A nanobody against a Mesorhizobium DUF2285 domain-containing protein

The nanobody covers a mostly helical surface of its target, a DUF2285 domain-containing protein from Mesorhizobium. The patch is rich in aromatic and aliphatic side chains, carries a few charges, and extends onto a loop at the end of the chain.

Target sequence: MPEIPPYEDSPPNVDAITDYDWRHRITYLRLFDAARDGADWREAVEIIFGFDVDAHPERAKRIYDSHLARARWMSEVGYRYLVQGRFVQ

Starting nanobody: QVQLQESGGGLVQAGGSLRLSCAASGRIDGNYIIGWFRKAPGKEREFVAAINLEFGTTYYADSVKGRFAFSRDNAKNTVYLQMNSLKPEDTAVYYCVALNFDGTSGSEIKVSLYWGQGTQVTVSS

Folding the sequences together gives this model.
């Protein structure tokens, strides 16, 4: 029985970590790992989001592509914060 | 509070190897990025390498790619930077940094950055 945080078809596409991103950190990690391991995107969407791919295949693809792209951005954002000096200790 | 202790610096001939370690003490939760910066005489501090402990991704400055590599000790809160094929231009004080994302407050992300005290690496020609 999934208790997936409420999600949108696409995460915010901004150059900063958002509250949405924080709430979905585990979702991003699961997508990132699944893609690295070569998992079928349909299966990933059904398992991770609990979304019926056969019922809404175009929407499922949007959910997958947008969240995977954001997951990859999330995997790099710490590096960018360090090199761009976006904060001072 | 998190404290970082670097070790493994020293004097080595060009072509040699050193392994730096960064040991963290205090509370380290989740989303930590561990990184290394270096400061050489007459140069600005520069990024060397980073590892995202949650995603496992690593990043290296172009000048060190293929020569430097991260590893981790499963039993300790320690990361290592293996430095191979060292060159005189690698001479610097190397600082470990830790960056933690502590969640959001409204639309803002909370980020904490911790610095070690530095370890000297000297590569003779």
């Amino acid at each position: 029985m999934p208790e997936i945080p409420p999600y949108e078809d696409s995460p915010p596409n901004v150059d900063a970590i958002t509250d949405y991103d924080w709430r979905h950190r585990i979702t991003y990690l699961r997508l990132f790992d699944a893609a690295r391991d070569g998992a079928d995107w349909r299966e990933a969407v059904e398992i991770i989001f609990g979304f019926d791919v056969d019922a809404h295949p175009e929407r499922a693809k949007r959910i997958y592509d947008s969240h995977l792209a954001r997951a990859r951005w999330m995997s790099e954002v710490g590096y960018r914060y360090l090199v761009q000096g976006r904060f001072v200790q | 509070q998190v404290q970082l202790q670097e070790s493994g610096g020293g004097l080595v001939q060009a072509g040699g190897s050193l392994r730096l370690s960064c040991a963290a003490s205090g509370r380290i939760d989740g989303n930590y990025i561990i990184g290394w910066f270096r400061k050489a005489p007459g140069k600005e501090r520069e990024f060397v390498a980073a590892i995202n402990l949650e995603f496992g991704t690593t990043y290296y400055a172009d000048s060190v790619k293929g020569r430097f590599a991260f590893s981790r000790d499963n039993a300790k809160n320690t990361v290592y930077l293996q430095m191979n094929s060292l060159k005189p231009e690698d001479t610097a004080v190397y600082y470990c940094v830790a960056l933690n994302f502590d969640g959001t407050s409204g639309s803002e992300i909370k980020v904490s950055l911790y610095w070690g005290q530095g370890t000297q690496v000297t590569v003779s020609s």

Residues are numbered sequentially along each chain, not by an antibody scheme. All structures and effects on binding are a prediction model's presumably reasonable guesses, and none is measured. Each variant is made from, and compared with, the best design so far, called the parent sequence.

Problem: What happens on changing the binder's isoleucine 33 to arginine, in CDR1?

Solution: Predicted affinity falls sharply, and the variant cannot be placed reliably on the target. Ile33 rests against target Gly78, where a long, charged side chain probably lacks room.

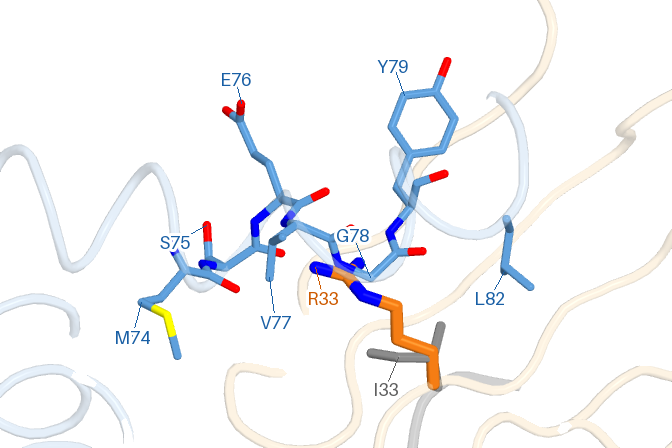
Isoleucine 33 to arginine is overlaid on the parent's pose, with the old side chain gray, the new one orange, and target residues including Gly78 and Tyr79 blue. Only one of the repeated predictions is pictured each time, with dashes for its possible hydrogen bonds; the text goes by what most predictions agree on, which may be fewer bonds.

Problem: What about phenylalanine 55 to leucine in CDR2, with tyrosine 114 to phenylalanine in CDR3?

Solution: The pair is far inferior by the score, with no dependable binding geometry. Phe55 nestles among target Tyr28, Leu29, Phe32, Met74 and Ser75, while Tyr114 has no steady contact. Losing the ring at 55 is the likelier cause, though it is not tested alone.

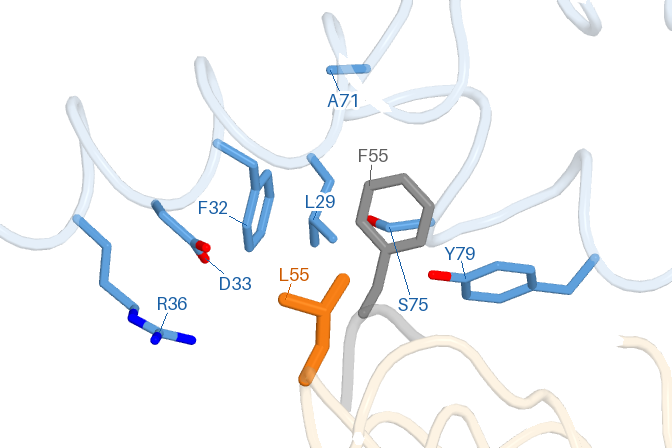
Phenylalanine 55 to leucine is shown near target Leu29, Phe32 and Ser75.

Problem: How does CDR3 take valine 97 to leucine together with valine 111 to leucine?

Solution: The modelled interaction gets much weaker, and the pose becomes uncertain. Val97 touches target Leu82, and Val111 lies against target Tyr81 and Phe87. An extra carbon may crowd one of these sites.

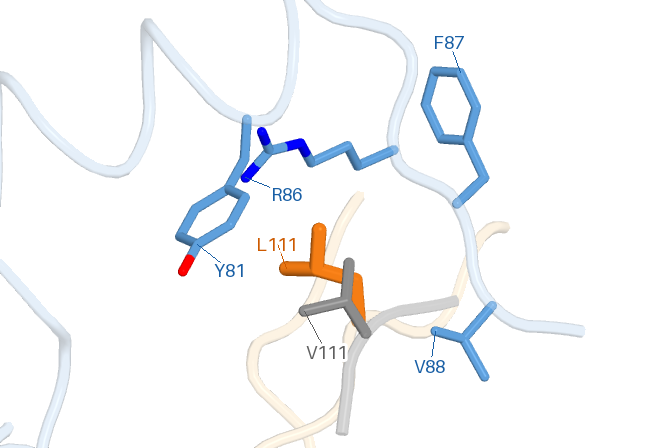
Valine 111 to leucine appears beside target Tyr81, Phe87 and Val88.

Problem: What follows from glycine 103 to arginine and leucine 113 to valine, both in CDR3?

Solution: This variant is predicted to bind better and becomes the parent sequence. Gly103 only grazes target Trp22, whereas arginine lies against that ring and forms a salt bridge with target Asp19, which binder Thr104 stops packing against. Val113 keeps the contact with target Phe87 and adds Gln89. Arginine's long stem and positive tip suit an aromatic ring beside an acid, but either substitution could supply the gain.

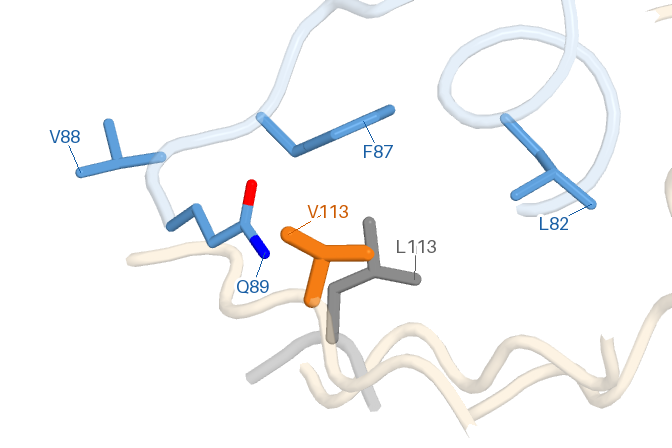
Leucine 113 to valine is shown with target Phe87, Val88 and Gln89.

Problem: What does alanine 50 to phenylalanine do in CDR2?

Solution: It is computed to be highly unfavorable, and no trustworthy pose emerges. Ala50 just brushes target Leu82, and the space between them is probably too small for a ring.

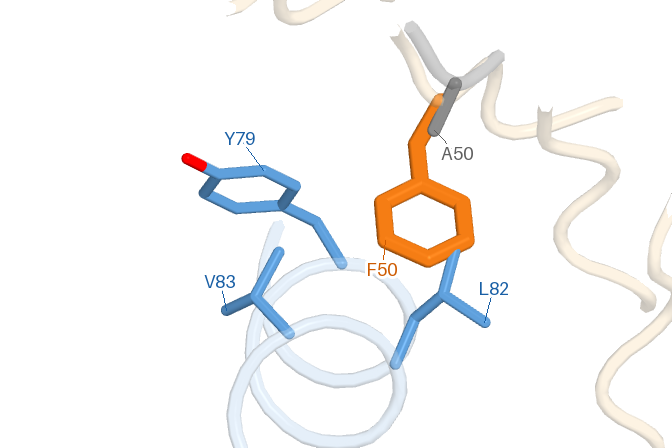
Alanine 50 to phenylalanine is overlaid on the parent's pose near target Tyr79, Leu82 and Val83.

Problem: How do tyrosine 59 to glutamate in CDR2 and isoleucine 109 to arginine in CDR3 fare?

Solution: Predicted affinity drops steeply, leaving the binder's position unclear. Tyr59 hydrogen-bonds to the backbone of target Ser75 and leans on Tyr79, while Ile109 covers target Ile17 and Trp22. Both substitutions put charge at largely nonpolar contacts, which is plausibly costly.

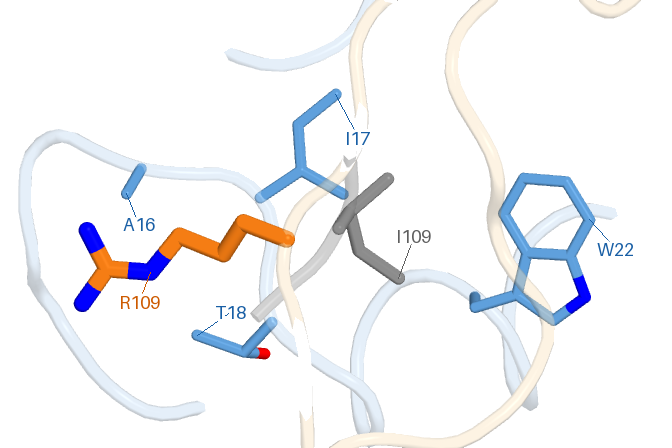
Isoleucine 109 to arginine is overlaid on the parent's pose beside target Ile17 and Trp22.

Problem: What is the effect of valine 111 to alanine, in CDR3?

Solution: The modelled interaction gets stronger, and the substitution is carried forward. Alanine keeps valine's contact with target Tyr81 and its backbone hydrogen bond to Val88, and also touches Phe87. Elsewhere, binder Phe101 reaches target Val77, while binder Glu54 loses its salt bridge to target Arg25. A smaller side chain may let CDR3 settle more comfortably against the target's terminal loop.

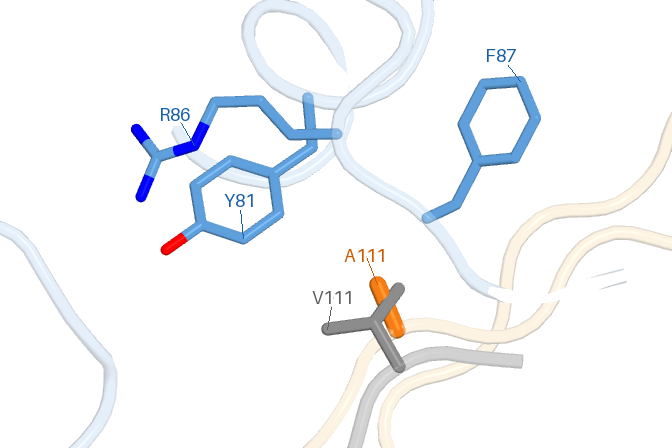
Valine 111 to alanine appears with target Tyr81, Arg86 and Phe87.

Problem: What if CDR2 receives glutamate 54 to phenylalanine and phenylalanine 55 to leucine?

Solution: The variant is predicted to bind far worse. Where Glu54 hardly reaches target Leu29, Phe54 meets Arg25, Ile26 and Leu29. Leu55, however, gives up target Tyr28 and Met74, suggesting that a ring next door cannot replace the one at 55.

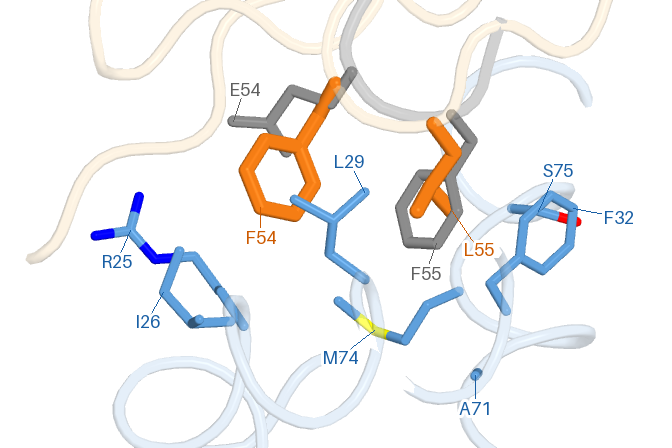
Glutamate 54 to phenylalanine and phenylalanine 55 to leucine are shown near target Arg25, Leu29 and Phe32.

Problem: What comes of tyrosine 59 to glycine with arginine 103 to tryptophan?

Solution: The result is greatly inferior by the score, with no reliable docking. Glycine has no side chain to reach target Ser75 or Tyr79, and tryptophan cannot form the salt bridge to target Asp19. Either loss could matter.

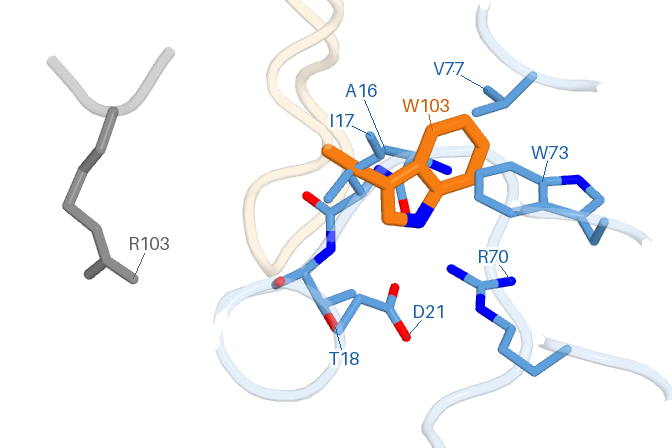
Arginine 103 to tryptophan is overlaid on the parent's pose near target Ile17, Asp21 and Trp73.

Problem: And phenylalanine 55 to serine with isoleucine 109 to leucine?

Solution: Predicted affinity falls a long way, and the arrangement of the complex is uncertain. Small, polar serine probably cannot fill the hydrophobic site around target Leu29 and Phe32. Leucine's different branching may also disturb the fit against target Ile17 and Trp22.

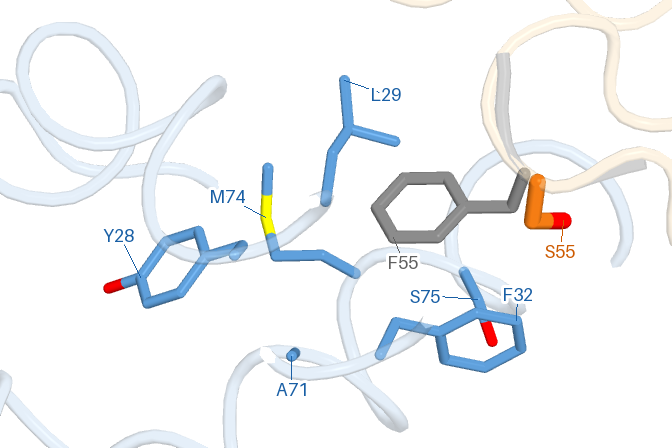
Phenylalanine 55 to serine is overlaid on the parent's pose among target Tyr28, Leu29, Phe32 and Met74.

Problem: What does tyrosine 59 to alanine do alone?

Solution: It is computed to be strongly unfavorable, and no credible pose remains. This single substitution shows that Tyr59 matters in the model, presumably because its ring meets target Tyr79 while its hydroxyl bonds to the Ser75 backbone.

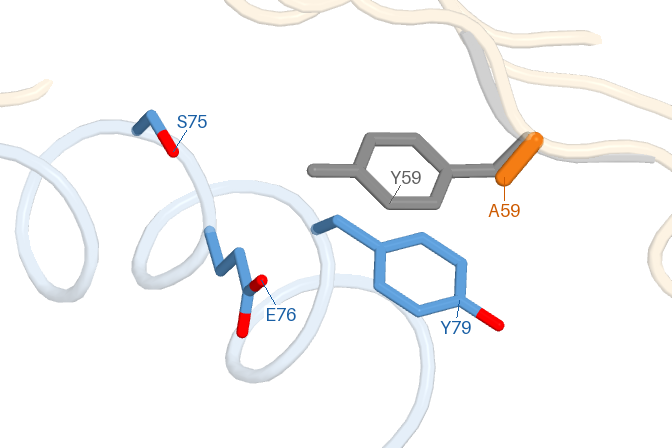
Tyrosine 59 to alanine is overlaid on the parent's pose beside target Ser75, Glu76 and Tyr79.

Problem: How do valine 97 to leucine and phenylalanine 101 to leucine perform in CDR3?

Solution: Predicted affinity is about unchanged, so the parent sequence stays. Leu97 adds target Phe87 to its Leu82 contact, while Leu101 keeps target Ile17, Val77 and Gly78 but loses Trp22 and Tyr81. Other contacts shift both ways, and the effects may cancel. Tolerance of Leu97 here suggests that Leu111 is the trouble in their earlier pairing.

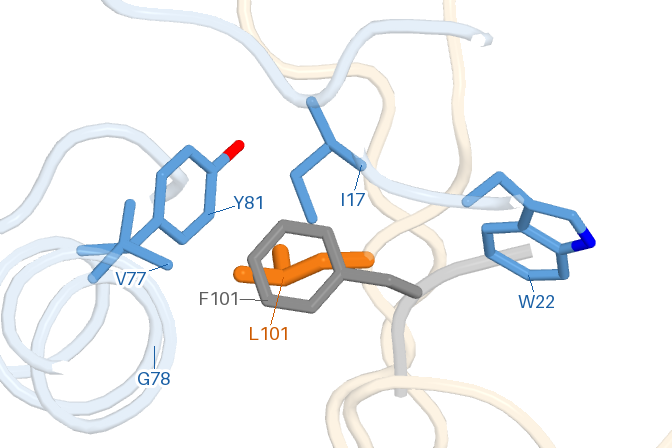
Phenylalanine 101 to leucine appears with target Ile17, Trp22 and Tyr81.

Problem: What happens with isoleucine 33 to tyrosine?

Solution: The modelled interaction becomes far weaker. Tyrosine keeps the contact with target Gly78, adds Tyr79, and hydrogen-bonds to the backbone of Ser75 and Gly78. Yet target Phe87 trades binder Leu99 and Ala111 for Phe37 and Trp115, and Ala111 loses its backbone bond to target Val88. The added bulk seems to disturb the fit farther along the interface.

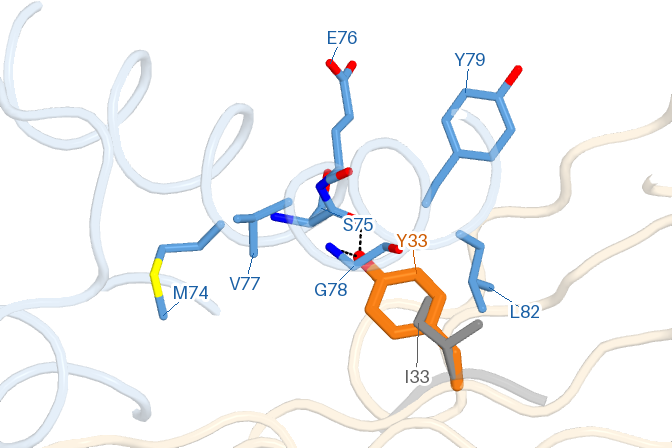
Isoleucine 33 to tyrosine is shown near target Ser75, Gly78 and Tyr79.

Problem: How does leucine 99 to phenylalanine, in CDR3, compare?

Solution: It is predicted to bind much worse. The ring retains target Tyr81, Leu82 and Phe87 and adds Gly78, but binder Ala111 leaves target Tyr81 and binder Val113 loses a backbone hydrogen bond to target Val88. The larger residue may wedge its neighbors away.

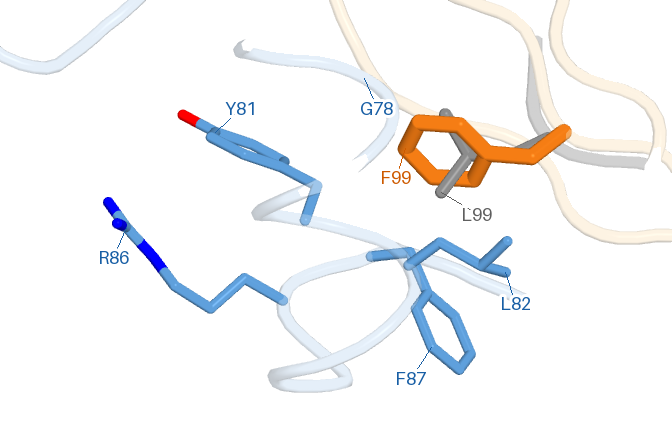
Leucine 99 to phenylalanine appears among target Tyr81, Leu82 and Phe87.

Problem: What results from asparagine 31 to aspartate in CDR1, with glutamate 54 to leucine?

Solution: The variant is roughly level by the score and is not kept. Position 31 exchanges a hydrogen bond to the backbone of target Met74 for a salt bridge with Arg25, and Leu54 makes fuller contact with target Leu29. These plausible contacts bring no clear net gain.

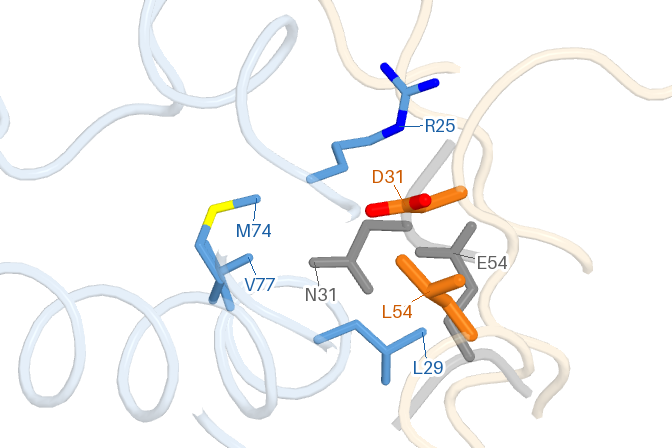
Asparagine 31 to aspartate and glutamate 54 to leucine are shown with target Arg25, Leu29 and Met74.

Problem: What if glutamate 54 to leucine is paired with isoleucine 33 to valine?

Solution: Predicted affinity rises, and both substitutions enter the parent sequence. Leu54 again rests on target Leu29, and the smaller Val33 still covers target Gly78. Binder Asn31 now touches target Trp22 and hydrogen-bonds to Arg25, binder Leu99 shifts from target Tyr81 to Gly78, and binder Phe101 loses target Val77. Trimming position 33 may ease the fit, but neither substitution is tested alone.

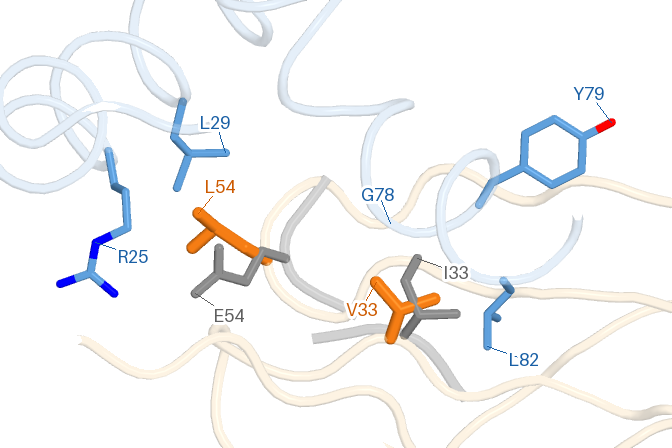
Isoleucine 33 to valine and glutamate 54 to leucine appear near target Arg25, Leu29 and Gly78.

Problem: What do asparagine 31 to leucine and leucine 54 to phenylalanine do together?

Solution: They are computed to be unfavorable, and the parent sequence stands. Leu31 loses asparagine's contacts with target Trp22 and Arg25, while Phe54 spreads from target Leu29 onto Arg25 and Ile26. Binder Tyr32 and Asn52 gain hydrogen bonds to the target backbone, and binder Phe101 leaves target Gly78. The loss at 31, the bulk at 54, or both may be responsible.

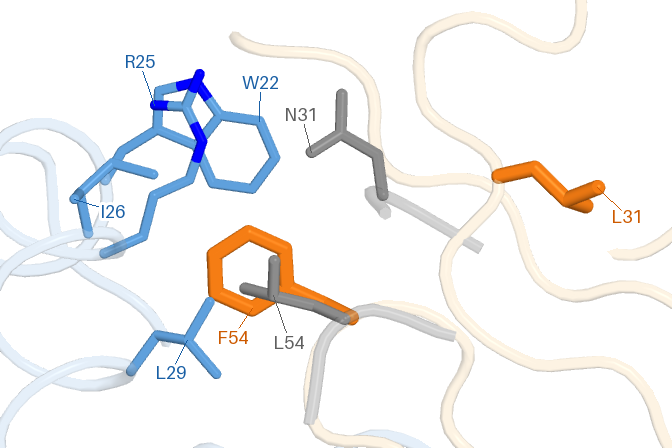
Asparagine 31 to leucine and leucine 54 to phenylalanine are shown with target Trp22, Arg25, Ile26 and Leu29.

The best design overall carries Val33, Leu54, Arg103, Ala111 and Val113. It is predicted to bind far better than the starting nanobody, and its interface is modelled with confidence.

Final sequence: QVQLQESGGGLVQAGGSLRLSCAASGRIDGNYVIGWFRKAPGKEREFVAAINLLFGTTYYADSVKGRFAFSRDNAKNTVYLQMNSLKPEDTAVYYCVALNFDRTSGSEIKASVYWGQGTQVTVSS

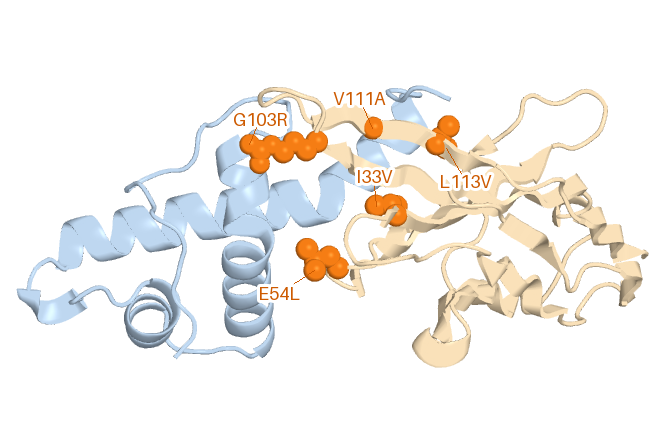
The final complex has the target in pale blue and the binder in pale orange, with side chains that differ from the start as orange spheres.

Against this target, the predictions favor two aromatic anchors in CDR2: Phe55 in the site around target Leu29 and Phe32, and Tyr59 against target Ser75 and Tyr79. The best design also covers target Ile17 and Trp22 with hydrophobic Phe101 and Ile109, and target Leu82 with Phe37, Val97 and Leu99. Arginine at 103 beside target Asp19, valine at 113 and leucine at 54 are favored as parts of paired substitutions.

Elsewhere the predictions favor modest size: a compact aliphatic residue at 33 over target Gly78, leucine at 99 and alanine at 111, with the backbone bonds from 111 and 113 to target Val88 intact. They argue against bulky residues at 33, 50 and 99, against removing the rings at 55 and 59, and probably against charge at nonpolar contacts. Extra local contacts are no assurance of higher predicted affinity, especially when neighboring residues lose theirs.